# Computational design notebook: a nanobody against a deaminase domain

The target is a CMP/dCMP-type deaminase domain-containing protein from Bacteroidota.

Target sequence: MDKHQRFLNAAFEISTTVLPVTKQGARLAALIVYKGKVLSVGTNRKKSHPFQNRYRKNDSAIYLHAETDAIKKALREKDDLSKCTLYIARARGSEKYGFNPGLARPCVGCMRAIVDFGIRKVFYTTNEIGVYEEL

Starting nanobody sequence: QVQLVESGGGLVQAGGSLRLSCAASGFTISDAVIYWYRQAPGKEREWVAAIYITGNTKEYADSVKGRFTISRDNAKNTVYLQMNSLKPEDTAVYYCYVLTEDSYWGQGTQVTVSA

Folding the sequences together gives this model.
């Protein structure tokens, strides 16, 4: 199994434990990795934060996204994220009916954060099991 | 050969305290992100606490803030969850989850808080 798929599998596993922000909301997790070590784990959370306000796509998108949550936490561990890799996974379904991967391409607001912090390697799950994309 | 073993669970009265341990063998936790999760019967697994690589960053679920403390002893290759002011709602199987380059789950330890 290639290293990107291993990190995405871990992100996916964490995403299955995420309580969706809305009833139909996504379960998302993101990892920031530096030299093979996970610096941070972010999840989409029903919690507003000034960091997310900077990168939100509109005034009503105030809750923390998995990517921006991961970046915020990684900055507590490392000053410069430019050599880090970001992995984003989405889980669809429920514990009762089982989970499948979902498309986890970053939104416009999270893309601004990714660019601002110099993160050049970004991988995310797709709707197809075992298939990921690079941004 | 890789193993995570939780211990320290048991039966305790409301208001009491327990200290859970998660001991790792076959790999080193000093480079790991570590989570505690819990699962009550009939409920989805719930994240409880996190400690990050440097140990300077810790996070807690709102339901346990101020009552639970996560810590790490790298020399003993062990993570702890100190649980104070326990409530019946804290009754669950508690799992440690360790993320290095790979992910590892413990087998769980039962915590039961009686009224």
């Amino acid at each position: 199994m290639d290293k990107h798929q291993r990190f995405l599998n871990a992100a996916f596993e964490i995403s299955t434990t995420v309580l969706p922000v809305t009833k139909q909301g996504a379960r998302l997790a993101a990892l920031i990795v530096y030299k093979g070590k996970v610096l941070s784990v972010g999840t989409n959370r029903k919690k507003s934060h000034p960091f997310q306000n900077r990168y939100r796509k509109n005034d009503s998108a105030i809750y923390l996204h998995a990517e921006t949550d991961a970046i915020k936490k990684a900055l507590r561990e490392k000053d410069d994220l430019s050599k880090c890799t970001l992995y984003i996974a989405r889980a669809r379904g429920s514990e009762k009916y089982g989970f499948n991967p979902g498309l986890a391409r970053p939104c416009v607001g999270c893309m601004r954060a990714i660019v601002d912090f110099g993160i050049r390697k970004v991988f995310y799950t797709t709707n197809e099991i075992g298939v990921y994309e690079e941004l | 050969q890789v193993q995570l073993v939780e211990s320290g669970g048991g039966l305790v009265q409301a208001g009491g305290s327990l200290r859970l341990s998660c001991a790792a063998s076959g790999f080193t936790i000093s480079d790991a992100v570590i989570y505690w999760y819990r699962q009550a019967p009939g409920k989805e697994r719930e994240w409880v606490a996190a400690i990050y690589i440097t140990g300077n960053t810790k996070e807690y679920a709102d339901s346990v803030k101020g009552r639970f403390t996560i810590s790490r002893d790298n020399a003993k290759n062990t993570v702890y969850l100190q649980m104070n002011s326990l409530k019946p709602e804290d009754t669950a199987v508690y799992y440690c989850y360790v993320l290095t380059e790979d992910s590892y789950w413990g087998q769980g330890t039962q915590v039961t808080v009686s009224a």

No binding was measured for any design here; the structures and the effects described both come from a structure prediction model.

## 1. E59T

The first design carried a single substitution, E59T, in CDR2 of the nanobody (residues are counted sequentially along each chain). The modelled interface deteriorated sharply. In the parent sequence, Glu59 formed salt bridges with Arg45 and Lys73 of the target, although it also sat near the target's Asp69, a like charge. With Thr59 the model gave no reliable placement, so no new contacts can be read. The likely reason is charge: threonine is neutral and cannot form a salt bridge with either basic residue. The parent sequence stayed as it was.

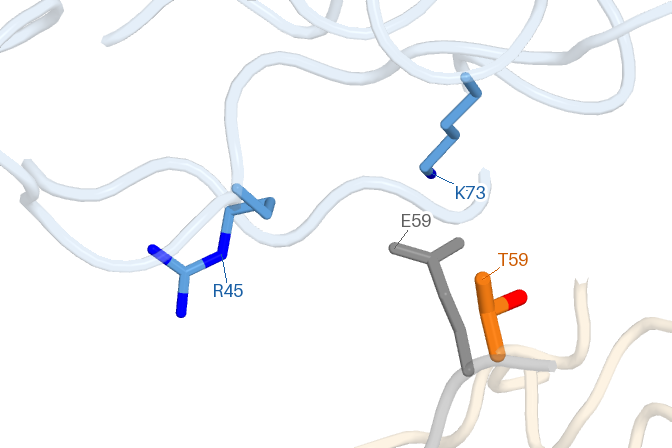
Close-up of E59T, with the old side chain in gray, the new one in orange and target residues Arg45 and Lys73 in blue. The close-ups each come from a single predicted structure, whose polar contacts are dashed; the text counts only contacts that most of the models share.

## 2. D31L, V33I and T54S

This design combined D31L and V33I in CDR1 with T54S in CDR2. The modelled interaction became far weaker. In the parent sequence, Asp31 paired with the target's Lys37 in a salt bridge, Val33 lay against Val38, and Thr54 bonded to Glu77 through both its backbone and its side chain. The variant's pose was too uncertain to show what replaced these contacts. Loss of the negative charge opposite Lys37 may have contributed, since leucine cannot supply it, but the three substitutions came together and none can be blamed alone. The parent sequence was unchanged.

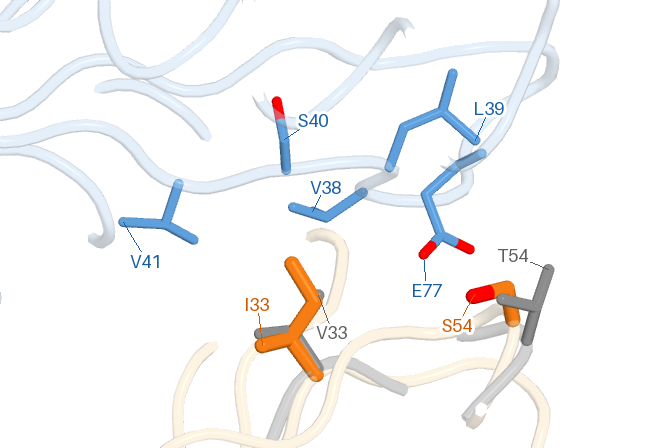
Close-up of V33I and T54S, laid onto the earlier design's pose, with target residues Val38, Leu39, Ser40, Val41 and Glu77.

## 3. Y52L

Y52L, a single substitution in CDR2, made the modelled interaction weaker. Tyr52 had rested against the target's Ser40 while its side chain hydrogen-bonded to the backbone of Val41. Leu52 still touched Ser40 and also reached Glu77, and the nanobody's Glu59 picked up a salt bridge with Arg76. The hydrogen bond to Val41 was gone, however. Leucine's side chain has no polar group with which to replace it, which may explain the decline. The design was not carried forward.

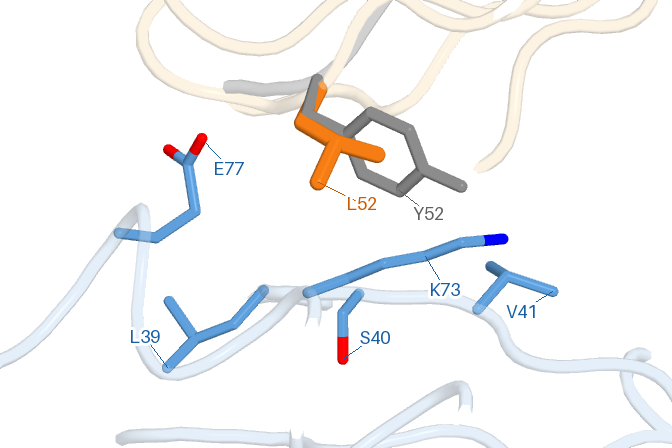
Close-up of Y52L, with target residues Leu39, Ser40, Val41, Lys73 and Glu77.

## 4. I53L

The next design changed the neighbouring CDR2 residue, I53L, and the modelled interface stayed about level. Ile53 had lain against three consecutive residues of a target strand, Lys37, Val38 and Leu39. Leu53 kept only the contact with Leu39. Isoleucine and leucine are similar in size and equally greasy, so the exchange probably altered the character of this patch very little, even with fewer contacts listed. The parent sequence remained the reference.

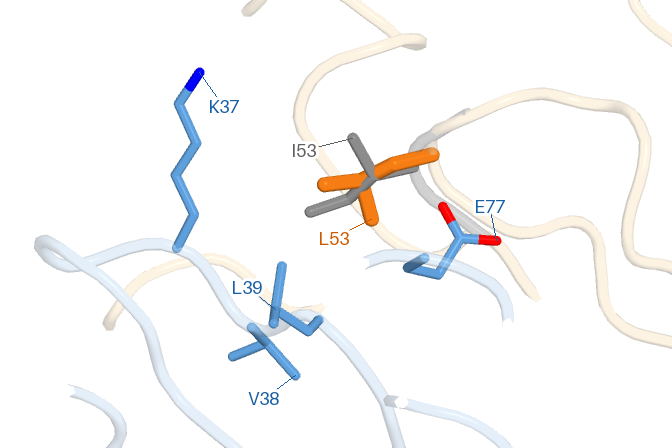
Close-up of I53L, with target residues Lys37, Val38, Leu39 and Glu77.

## 5. Y52N

Y52N returned to position 52 with a smaller, polar side chain. The strength of the modelled interaction was essentially unchanged. Tyr52's contact with Ser40 and its hydrogen bond to the Val41 backbone disappeared, but Asn52 formed a hydrogen bond with the target's Glu77. Nearby, Ile53 lost its contact with Leu39, and Thr54 lost its backbone hydrogen bond to Glu77 along with its packing there. Asparagine's ability to hydrogen-bond may have offset some of these losses. The parent sequence was retained.

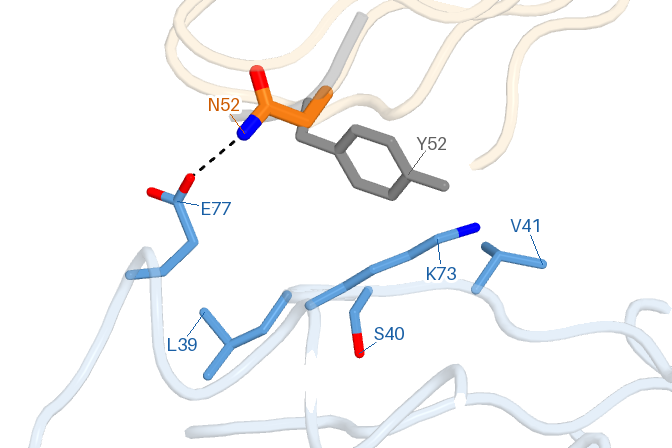
Close-up of Y52N, with target residues Leu39, Ser40, Val41, Lys73 and Glu77.

## 6. D31L, I53F and E59P

Here D31L in CDR1 was joined by I53F and E59P in CDR2. The modelled interface deteriorated severely, and the model could not settle on a pose. The parent sequence had placed Asp31 in a salt bridge with Lys37, Ile53 against Lys37, Val38 and Leu39, and Glu59 in salt bridges with Arg45 and Lys73. Two acidic side chains facing basic target residues were therefore removed at once, a plausible source of the damage. Phenylalanine's larger bulk cannot be judged separately in this combination. None of the three substitutions was carried forward.

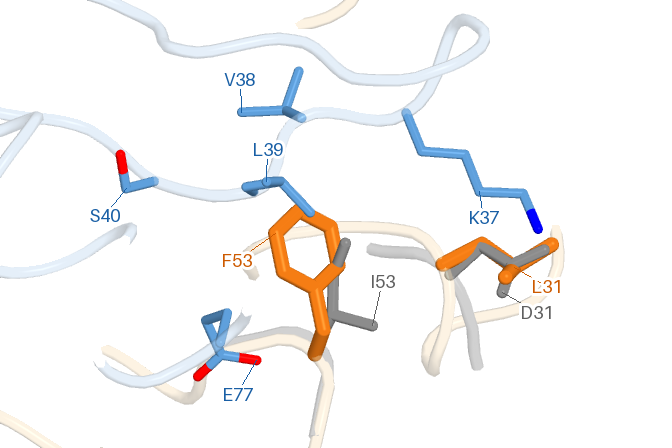
Close-up of I53F and D31L, laid onto the earlier design's pose, with target residues Lys37, Val38, Leu39, Ser40 and Glu77.

## 7. L99W

L99W placed a much larger aromatic side chain in CDR3, and the modelled interaction weakened drastically. Leu99 had fitted against two hydrophobic target residues, Leu31 and Val38. No dependable position was predicted for Trp99. Both side chains are hydrophobic, so size is the more likely problem: tryptophan may simply be too bulky for the space leucine occupied. The parent sequence stayed in place.

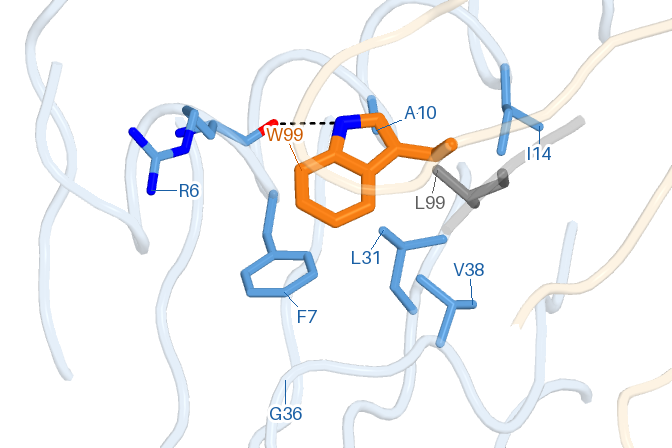
Close-up of L99W, with target residues including Arg6, Phe7, Ala10, Ile14, Leu31 and Val38.

## 8. D102V

With D102V, also in CDR3, the modelled interface improved. Asp102 had formed a salt bridge with the target's Arg6, whereas Val102 made no lasting contact with the target at all. The listed contacts do not account for the gain. They do suggest why the loss was tolerable: the neighbouring Glu101 also formed a salt bridge with Arg6, so a second acid there may have been dispensable. D102V was carried forward into the new parent sequence.

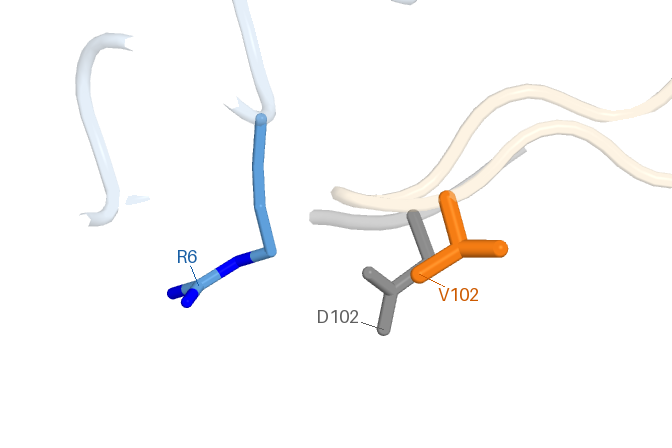
Close-up of D102V, with target residue Arg6.

## 9. Y35R

Y35R was added to the parent sequence that already held D102V, and the modelled interaction became stronger. Tyr35, in CDR1, had rested against the target's Val41. Arg35 made only a glancing contact with that residue, while Glu101 in CDR3 gained packing against Arg6. Replacing an aromatic side chain with a charged one that touches the target less would not obviously help, and the contacts leave the improvement unexplained. The new parent sequence contained both D102V and Y35R.

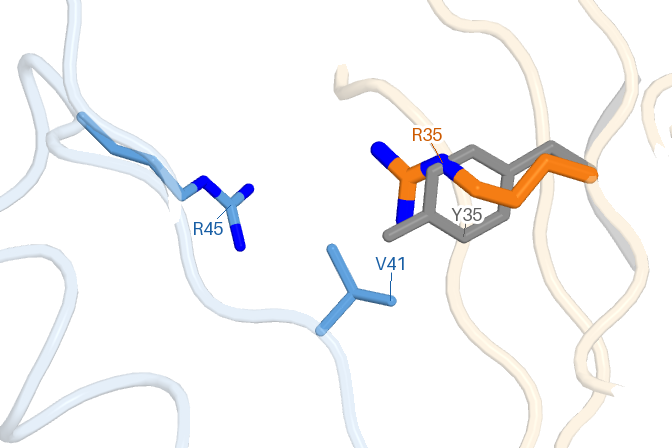
Close-up of Y35R, with target residues Val41 and Arg45.

## 10. V33I, T54S and S103T

This design combined V33I in CDR1, T54S in CDR2 and S103T in CDR3. The modelled interface improved. Ile33 kept the contact with Val38 and extended to Leu39 and Ser40. Ser54 preserved both hydrogen bonds to Glu77 but not the packing against it. Thr103 kept the hydrogen bond Ser103 had made to Glu13 and also touched Ala10.

Elsewhere, Tyr52 reached Leu39, Tyr97 hydrogen-bonded to Glu13 and Leu99 touched Ile14. In exchange, Tyr37 lost its hydrogen bond to Thr17, and Glu59 its salt bridge with Arg45. The slightly larger hydrophobic surfaces of isoleucine and threonine may have helped, though the share owed to each substitution is unknown. All three joined the parent sequence.

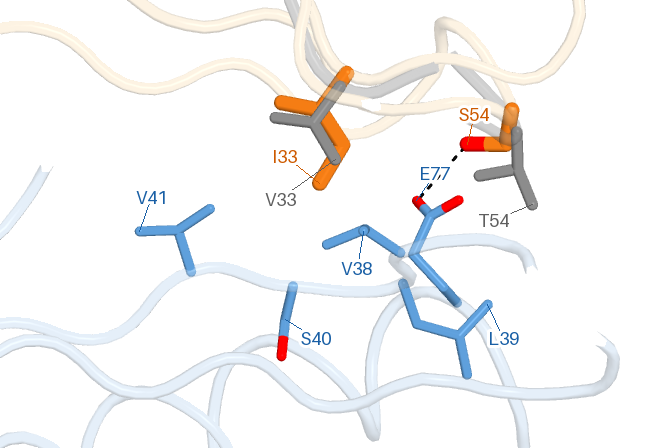
Close-up of V33I and T54S, with target residues Val38, Leu39, Ser40, Val41 and Glu77.

## 11. R35Y, S54T and T103S

R35Y, S54T and T103S restored the starting residues at three positions together. The modelled interaction became much weaker. Tyr35 again lay against Val41, Thr54 regained its packing on Glu77 while keeping both hydrogen bonds, and Ser103 held the hydrogen bond to Glu13 but lost touch with Ala10. Tyr37 recovered its hydrogen bond to Thr17 and Glu59 gained a salt bridge with Arg76, while Tyr97 lost its hydrogen bond to Glu13. The losses look too small to explain so large a drop, and this design alone cannot assign it to one position. The parent sequence stood.

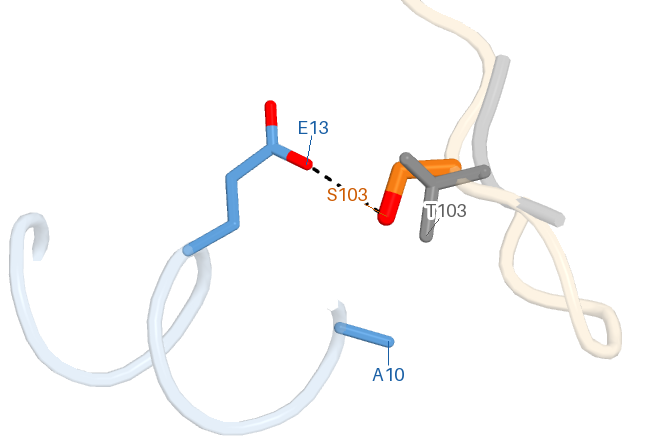
Close-up of T103S, with target residues Ala10 and Glu13.

## 12. R35Y

R35Y was then made alone, and the modelled interface again deteriorated sharply. Arg35 had only brushed Ile14 and Val41; Tyr35 packed properly against Val41, and Tyr37 regained its hydrogen bond to Thr17. Against this, Ile33 lost contact with Leu39 and Thr57 with Arg76. Tyrosine's bulky ring may have disturbed its surroundings, but the contacts do not establish that. What the design does isolate is a strong predicted preference for arginine over tyrosine in this parent sequence, which was left unchanged.

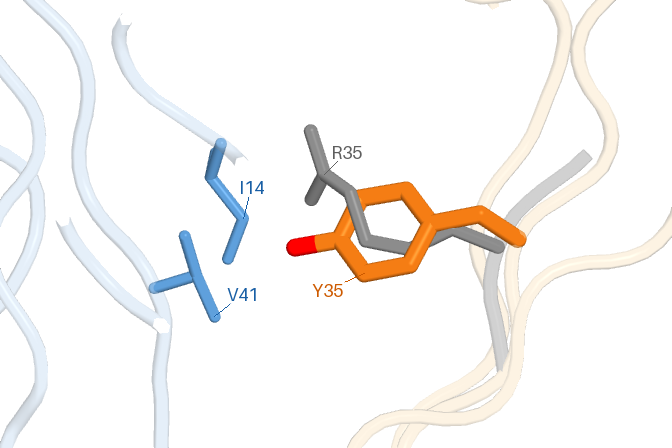
Close-up of R35Y, with target residues Ile14 and Val41.

## 13. S54G

S54G removed the side chain at position 54 almost entirely, yet the modelled interaction held about steady. Ser54 had bonded to the target's Glu77 through both its backbone and its side chain; Gly54 kept the backbone hydrogen bond alone. Thr57 also lost its packing against Arg76. The surviving backbone bond may supply most of what this position offers, since glycine has no side chain with which to form the other. The parent sequence kept Ser54.

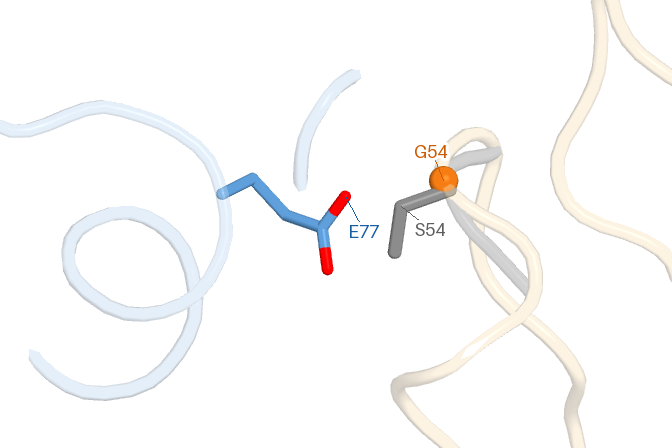
Close-up of S54G, with target residue Glu77.

## 14. N56R, K58T and T100S

N56R and K58T in CDR2 were combined with T100S in CDR3, and the modelled interface was nearly unchanged. Positions 56 and 58 had no stable target contact before or after. Thr100 had lightly touched Phe7, Ala10 and Val38; Ser100 retained only the light touches on Phe7 and Val38. Elsewhere, Ile33 lost its contact with Leu39, and Tyr52 its hydrogen bond to the Val41 backbone. The small net effect probably reflects how little these three side chains engage the target, though opposing effects could be hidden in the combination. None was carried forward.

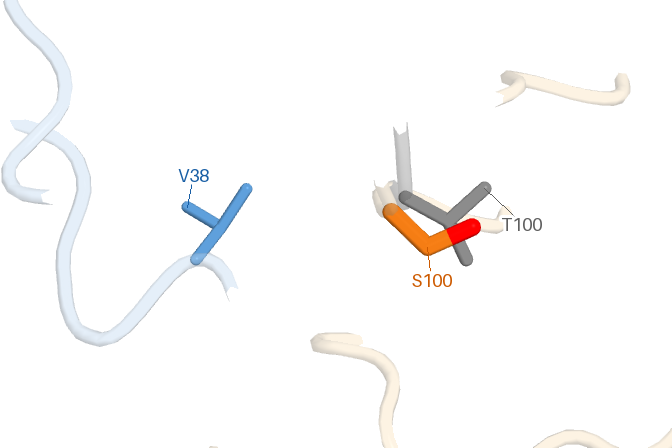
Close-up of T100S, with target residue Val38.

## 15. T103K

T103K made the modelled interaction weaker. Thr103 had touched Ala10 and hydrogen-bonded to Glu13. Lys103 kept the contact with Ala10, packed against Glu13 and formed a salt bridge with it, which on paper looks like a fair exchange. The contacts therefore do not explain the decline; one possibility is that lysine's longer side chain is harder to accommodate than compact threonine. The parent sequence was kept.

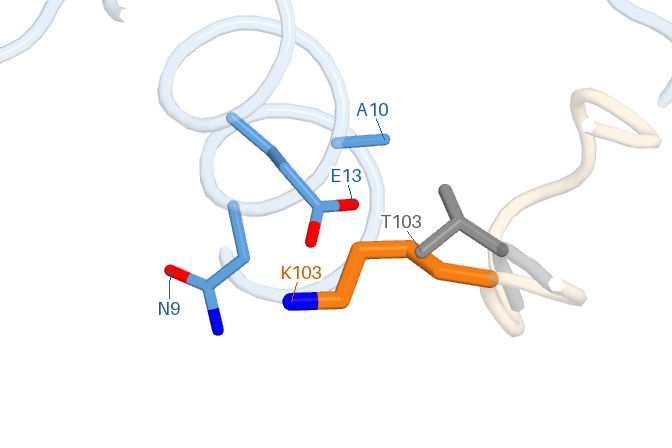
Close-up of T103K, with target residues Asn9, Ala10 and Glu13.

## 16. L99N

L99N put a polar side chain at position 99, and the modelled interface deteriorated severely. Leu99 had nestled against Ile14 and Val38, both hydrophobic. No trustworthy pose emerged for Asn99. Asparagine is poorly suited to greasy surroundings, which probably explains much of the loss. The parent sequence was not altered.

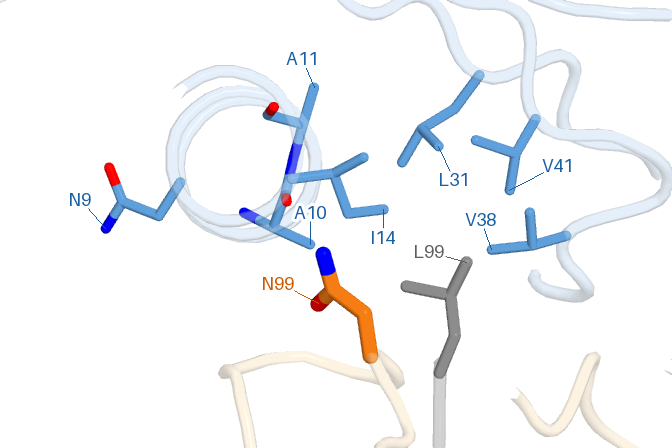
Close-up of L99N, laid onto the earlier design's pose, with target residues including Ala10, Ile14, Leu31, Val38 and Val41.

## The final design

The best design overall was the parent sequence established in design 10, carrying V33I, Y35R, T54S, D102V and S103T. Its modelled interaction was far stronger than that of the starting nanobody, and its interface was predicted with confidence.

Final sequence: QVQLVESGGGLVQAGGSLRLSCAASGFTISDAIIRWYRQAPGKEREWVAAIYISGNTKEYADSVKGRFTISRDNAKNTVYLQMNSLKPEDTAVYYCYVLTEVTYWGQGTQVTVSA

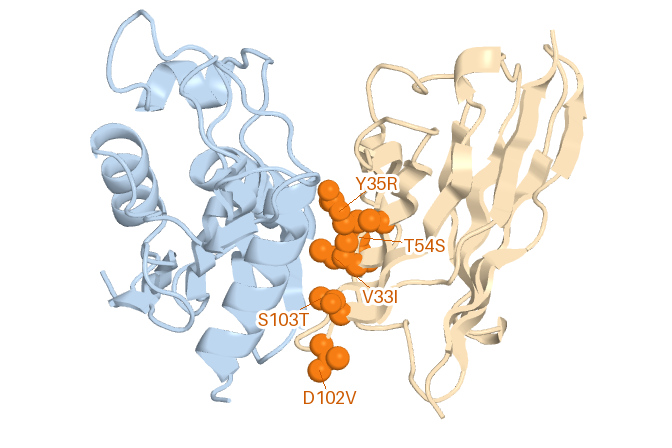
The whole final complex, with the target in pale blue, the nanobody in pale orange and the side chains that differ from the start as orange spheres.

## What this target wants from a binder

The predictions favor acidic side chains opposite the target's basic patches. Glu59, which faces Lys73, is the best supported: its replacement by threonine alone was very costly. Asp31 opposite Lys37 and Glu101 opposite Arg6 look valuable too, but Asp31 was changed only in combinations and Glu101 never. A second acid beside Glu101 is not needed; valine was preferred at position 102.

Against the hydrophobic surface around Ile14 and Val38, position 99 favors leucine; both bulky tryptophan and polar asparagine were predicted to be very harmful. Position 53 accepts isoleucine or leucine. Isoleucine at 33 belonged to a successful combination, but its own effect was not isolated.

Position 52 favors a side chain that can hydrogen-bond: tyrosine and asparagine were about equal, and leucine was worse. At 54, serine and glycine performed alike, consistent with a useful backbone bond to Glu77. Near Glu13, compact threonine at 103 is favored over lysine, despite lysine's opposite charge. Arginine is strongly favored over tyrosine at 35, for reasons the contacts leave open.

The main things to avoid are losing the charge at 59, changing the size or polarity of Leu99, and assuming that more listed contacts mean a stronger predicted interaction.